# A minibinder for a bacterial DUF302 domain-containing protein

The target is a bacterial DUF302 domain-containing protein.

Target sequence: MNRNENLYSVESDKDVTQFVADFSAIAAANEFVINNADSMSMKENFRAHGGIVPDEFDLHMVQLCKPTKADKSLTFNPERAVLMPKFVMVFSKNGKTQIRYMSYSAADIAEIVPGDADFPASLDQTFAKIRSMIDEAK

Starting binder: SLRGRSPAQIRRQRHALRVGIRILKRAMRKGKPITEQQMNQLFYGLSKSLRKEIVRAARRALKKGLSFEETAAALERAFDAS

Backbone model:
Amino acid sequence: MNRNENLYSVESDKDVTQFVADFSAIAAANEFVINNADSMSMKENFRAHGGIVPDEFDLHMVQLCKPTKADKSLTFNPERAVLMPKFVMVFSKNGKTQIRYMSYSAADIAEIVPGDADFPASLDQTFAKIRSMIDEAK
Amino acid sequence: SLRGRSPAQIRRQRHALRVGIRILKRAMRKGKPITEQQMNQLFYGLSKSLRKEIVRAARRALKKGLSFEETAAALERAFDAS
Repeated sequence: MNRNENLYSVESDKDVTQFVADFSAIAAANEFVINNADSMSMKENFRAHGGIVPDEFDLHMVQLCKPTKADKSLTFNPERAVLMPKFVMVFSKNGKTQIRYMSYSAADIAEIVPGDADFPASLDQTFAKIRSMIDEAK
Repeated sequence: SLRGRSPAQIRRQRHALRVGIRILKRAMRKGKPITEQQMNQLFYGLSKSLRKEIVRAARRALKKGLSFEETAAALERAFDAS
């Protein structure tokens, strides 16, 4: 089976709510802010806008930002913005909590944001940090 | 409980408290000021009302210059009193 190397895929014995809570605390200690802390539950978001999902549906979209790095990065080159959003997806499937985090290869970063020699390495450092925080929370 | 929480809910919230306290120790060792936003995020696993009480107690303890051990004890007492 072909797997995309940019997709970080792990599971946890914690339920979705417990994983998200532990991950949120760990992210805070690493100076990551959760931009959507009040709206991570997609069940609640869908229902608030008239959507219908079964009660057992549980998916949290966790949007991370490190503001003290992102501010300088985007001030330097706003073309980076399309690759800057960082989402960790956490959902219930078959009695297990699944975590998914999509990153980008250095080649793809350089293709999408050309002429920005420092960006691929800088962004890869952030990817590695997010993966380590997921590993601590799982 | 006065708040109608089940034993399982209490266990979940005490776990969240203890994780938040453990991570607070790590944040305190960095020597940087810990913002109210970071405090709320440390204790995200608590219910909104309990989180407000715990964050308030943590901020008060840090303003007083309490040690991590004194701060942790104050947070455990605030949780037990809720």

Every structure here is predicted, and every binding outcome is inferred from those models rather than measured.

## The end of helix 1, the loop and helix 2

R29K, in the binder's first helix, leaves predicted affinity about where it was. Neither arginine nor lysine keeps a contact with the target, and the positive charge is preserved. The starting design remains the baseline.

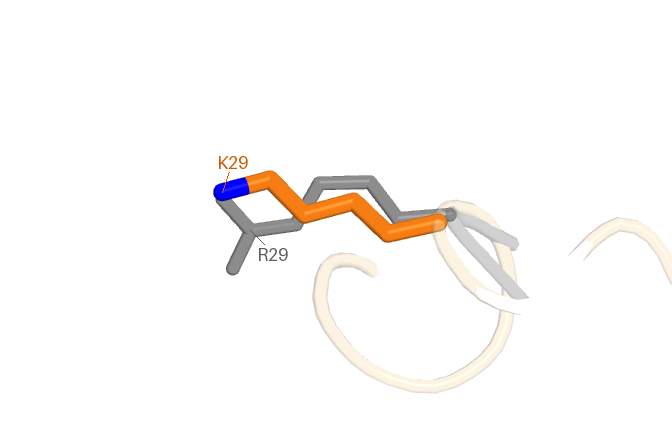
R29K, with the old side chain gray and the new one orange; target residues, blue in close-ups, are too distant to appear here. These views use one predicted model apiece and draw its polar contacts as dashes; the discussion ignores those that don't recur across predictions.

With Q41I, in helix 2, computed binding goes down sharply. The glutamine hydrogen-bonds to the backbone of target Ser24, Phe32 and Ile34 while lying against Ser24, Ala28 and Ile34. An isoleucine side chain cannot make those bonds, which may be why the binder can no longer be placed reliably on the target.

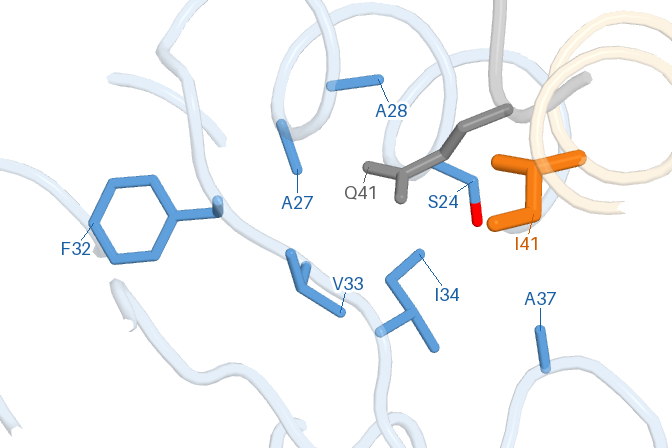
Q41I among target residues including Ser24, Ala28, Phe32 and Ile34.

The loop change K32E is predicted to be damaging. Lysine forms a salt bridge with target Glu31, whereas glutamate puts a second negative charge beside it, probably turning attraction into repulsion.

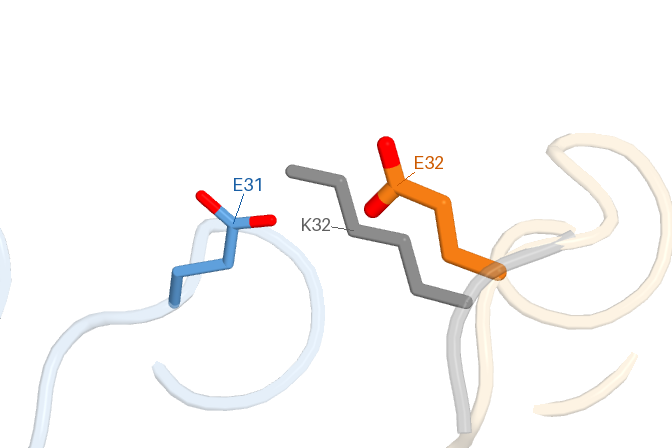
K32E beside target Glu31.

Q37M, in helix 2, scores below the baseline. Both glutamine and methionine rest against target Val33, so the contacts do not explain the loss.

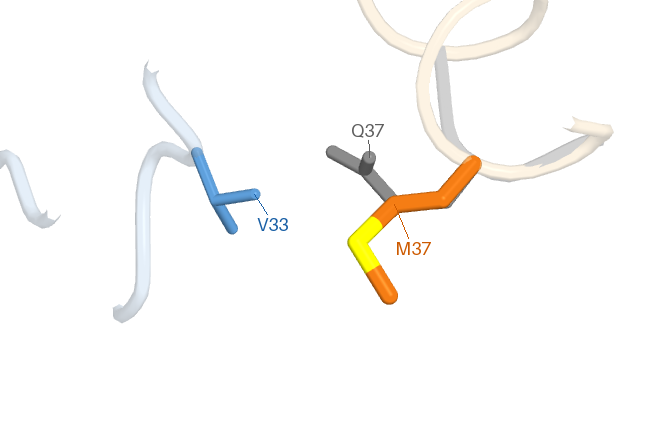
Q37M next to target Val33.

At the same position, Q37E also lowers predicted affinity. Glutamate still touches target Val33, but binder Gln38 loses its hydrogen bond to the backbone of target Ala28. That loss or the added charge may contribute, though neither accounts for methionine. Gln37 stays.

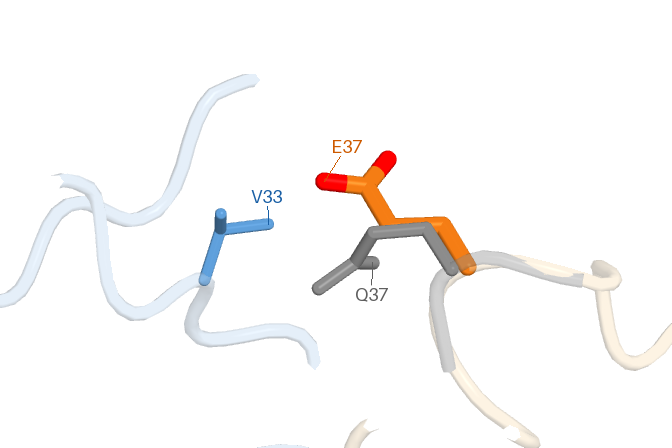
Q37E with target Val33.

## Helix 1 and the loop after helix 2

A27L, in helix 1, gives much higher predicted affinity. Alanine has no lasting target contact, while leucine reaches target Ala29. Helix 2 adjusts too: binder Gln38 settles against target Ala28, and binder Gln41 gains a backbone-to-backbone hydrogen bond with target Ala25 and trades packing on Ser24 and Ile34 for Val33. Binder Leu42 loses touch with target Ala28. The likely benefit is better coverage of an alanine-rich surface, whose small methyl groups let a nonpolar side chain approach closely. This variant becomes the baseline.

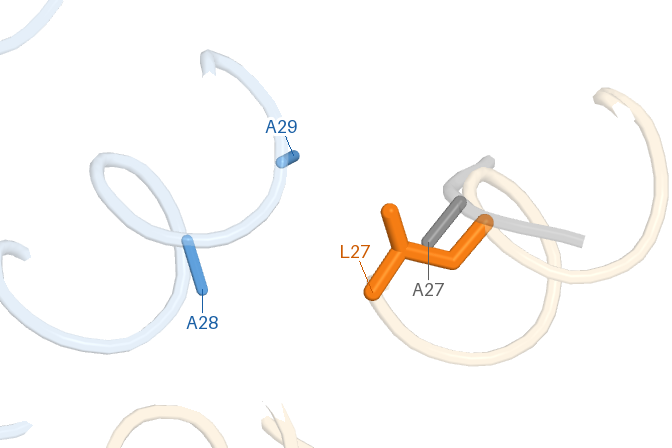
A27L facing target Ala28 and Ala29.

Y44I, in the loop after helix 2, is predicted to be tolerated. Tyrosine lies against target Ser24 and Ala37, and isoleucine against Ala21 and Ala37. Binder Gln41 regains some packing, while it and Gln38 each lose a hydrogen bond. The aromatic ring seems dispensable, but with no net gain the baseline keeps it.

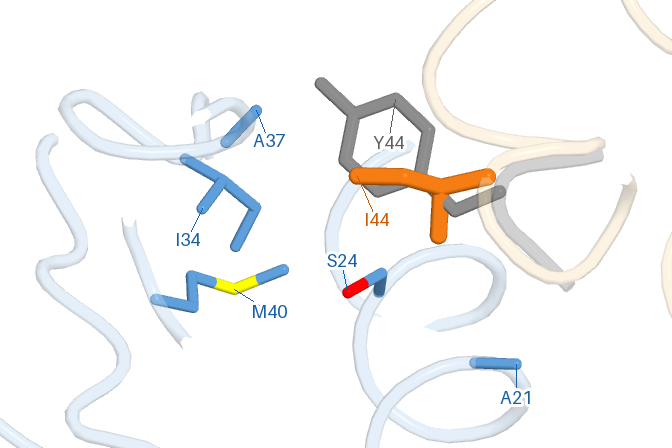
Y44I near target Ala21, Ser24 and Ala37.

Computed binding holds steady with K30R in helix 1. Arginine keeps lysine's hydrogen bond to the backbone of target Ala29 and adds a salt bridge with Glu31. Surface charges give up favorable interactions with water when they pair, which may cancel the benefit. Lys30 is retained.

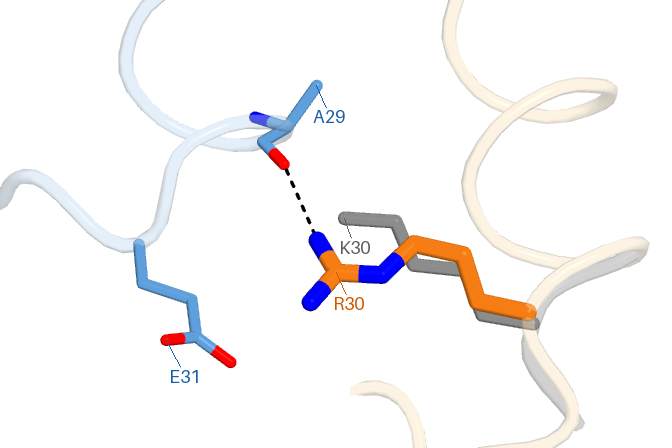
K30R alongside target Ala29 and Glu31.

Y44L scores about level with the baseline and is not carried forward. Leucine touches target Ser24 and Ala37 just as tyrosine does, again suggesting that a sizeable aliphatic side chain can stand in for the ring.

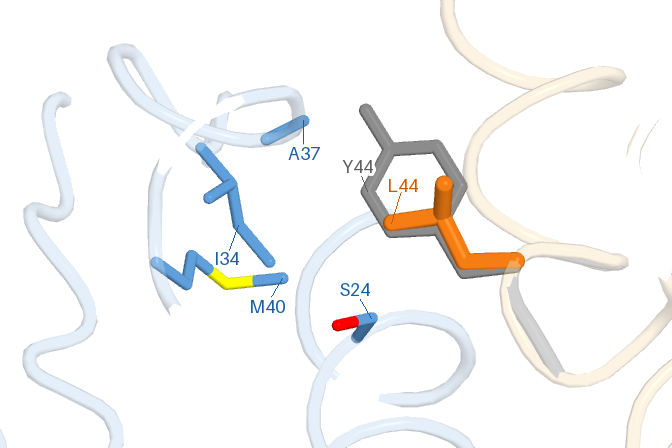
Y44L with target Ser24, Ile34, Ala37 and Met40.

I23W, in helix 1, makes little difference to predicted affinity. Isoleucine covers target Ala25 and Ala29, and tryptophan extends that to Ile26 and Glu136. Binder Lys30 gains a salt bridge with target Glu31, but binder His15 loses its contacts with target Gln18 and Asp22, and binder Arg22 its bridge to target Glu136. The bulky ring may simply redistribute contacts, and it is not adopted.

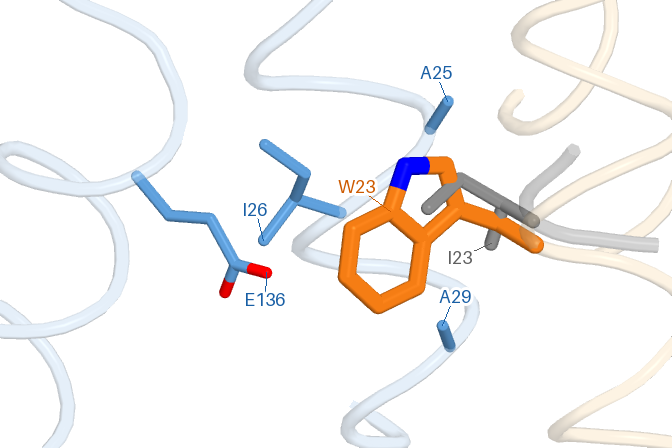
I23W against target Ala25, Ile26, Ala29 and Glu136.

Earlier in helix 1, H15K is predicted to be neutral. Histidine leans on target Gln18 and hydrogen-bonds to Asp22; lysine holds neither contact, and binder Arg22 also parts from target Glu136. These interactions appear to contribute little, and the baseline is unchanged.

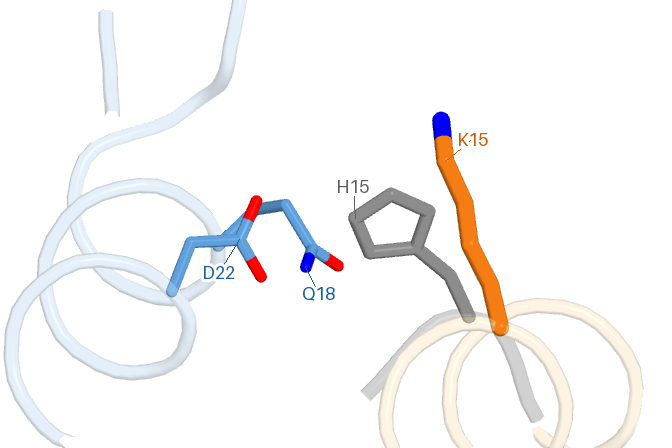
H15K near target Gln18 and Asp22.

With Y44T, computed binding goes down. Threonine keeps tyrosine's contact with target Ser24 but misses Ala37. The shifts elsewhere match those seen with leucine, so the cause is probably local: tyrosine, isoleucine and leucine all reach Ala37, and small, polar threonine offers less nonpolar surface.

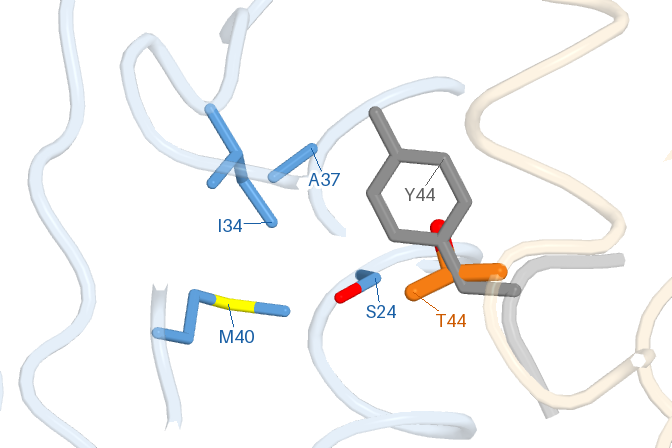
Y44T among target Ser24, Ile34, Ala37 and Met40.

L27W scores far below the baseline. Where leucine rests on target Ala29, tryptophan lies on Ala28 and hydrogen-bonds to its backbone, and the whole binder shifts. Some new contacts form nearby, but binder Arg12 loses its salt bridge with target Asp15, and binder His15 leaves target Gln18 and Asp22. The indole seems too large for the original arrangement, so Leu27 stays.

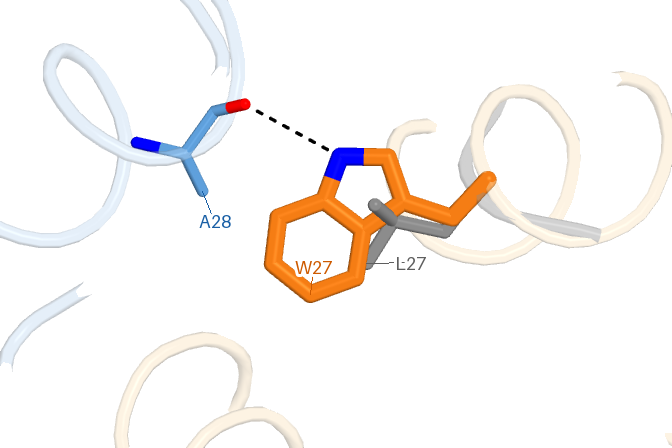
L27W by target Ala28, with the old binder superimposed on the new pose.

## Along the target helix from Gln18 to Ala29, and nearby Glu136

Predicted affinity is essentially unchanged by R22K in helix 1. Arginine's salt bridge with target Glu136 disappears, and lysine finds no regular partner. As with H15K, that bridge looks expendable. The change is not kept.

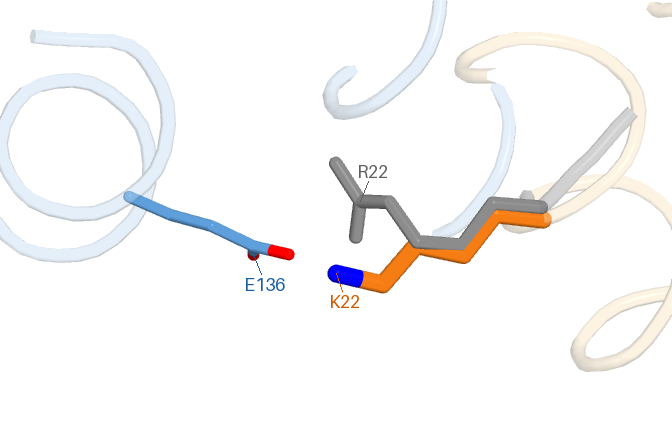
R22K opposite target Glu136.

A16S, also in helix 1, is predicted to be advantageous. Alanine makes no persistent contact, but serine hydrogen-bonds to target Gln18. Its hydroxyl probably helps by supplying a polar partner with very little added bulk, leaving the other contacts intact. Ser16 joins Leu27 in the baseline.

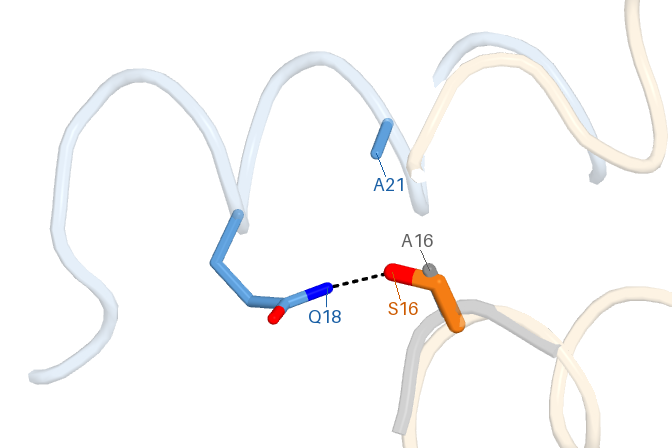
A16S beside target Gln18 and Ala21.

In helix 2, Q41L gives lower predicted affinity. Leucine fits against target Ser24, Ala28 and Ile34 and preserves the main-chain hydrogen bond with Ala25, but glutamine's bonds to the backbone of target Ser24, Phe32 and Ile34 are gone. Together with the larger loss for isoleucine, this suggests that nonpolar packing cannot replace the amide.

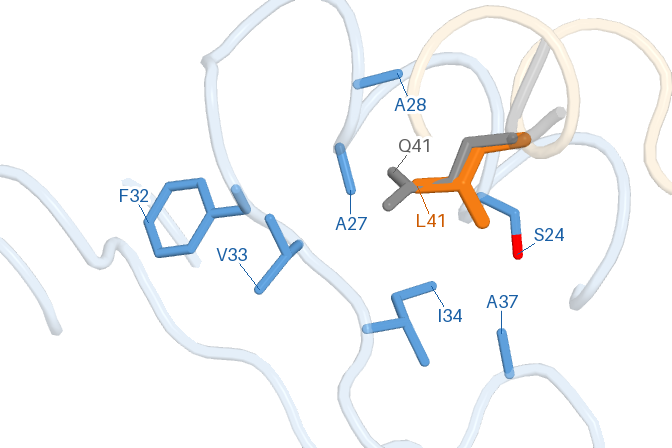
Q41L surrounded by target residues including Ser24, Ala28, Phe32 and Ile34.

Computed binding goes up with I23M in helix 1. Methionine keeps isoleucine's contacts with target Ala25 and Ala29 and adds Ile26. Binder Arg26 now touches target Ala29, and binder Lys30 exchanges its hydrogen bond there for a salt bridge with target Glu31, while binder Gln38 lets go of target Ala28. Tryptophan also reaches Ile26 without a gain, so reach alone is not the explanation; the flexible methionine may simply fit more comfortably. The change is kept.

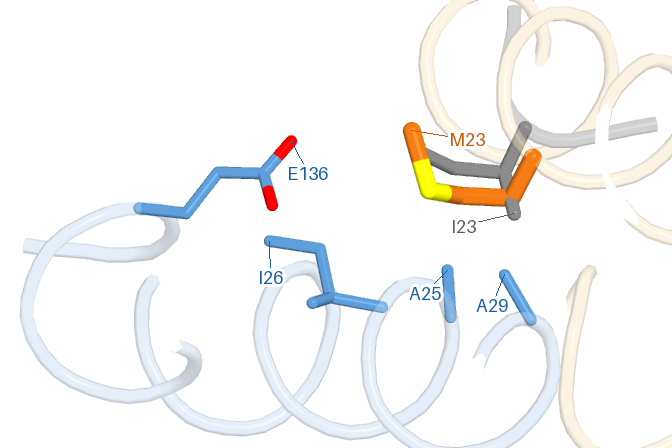
I23M with target Ala25, Ile26, Ala29 and Glu136.

## The whole interface

The best design combines A16S, I23M and A27L. Its interface is modelled with confidence, and its predicted affinity is far higher than that of the start.

Final binder: SLRGRSPAQIRRQRHSLRVGIRMLKRLMRKGKPITEQQMNQLFYGLSKSLRKEIVRAARRALKKGLSFEETAAALERAFDAS

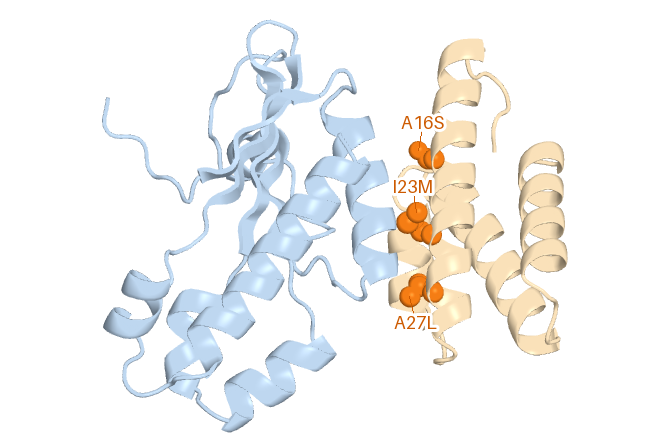
The final complex, with the target pale blue, the binder pale orange and the side chains that differ from the start as orange spheres.

The predictions favor medium-sized nonpolar side chains over the target's Ala25, Ile26, Ala28 and Ala29, namely leucine at binder position 27 and methionine at 23. Beside that patch they favor binder Gln41 for bonding to the target backbone, Ser16 for target Gln18, Lys32 for target Glu31, and Gln37 against target Val33. Binder position 44 accepts tyrosine, leucine or isoleucine, while the swaps to lysine or arginine at 15, 22, 29 and 30 matter little.

The changes to avoid, by the same predictions, are nonpolar replacements for Gln41, a negative charge at 32, methionine or glutamate at 37, and a small polar residue such as threonine at 44. Bulk also has its limit: tryptophan brings no computed benefit at 23 and a large loss at 27.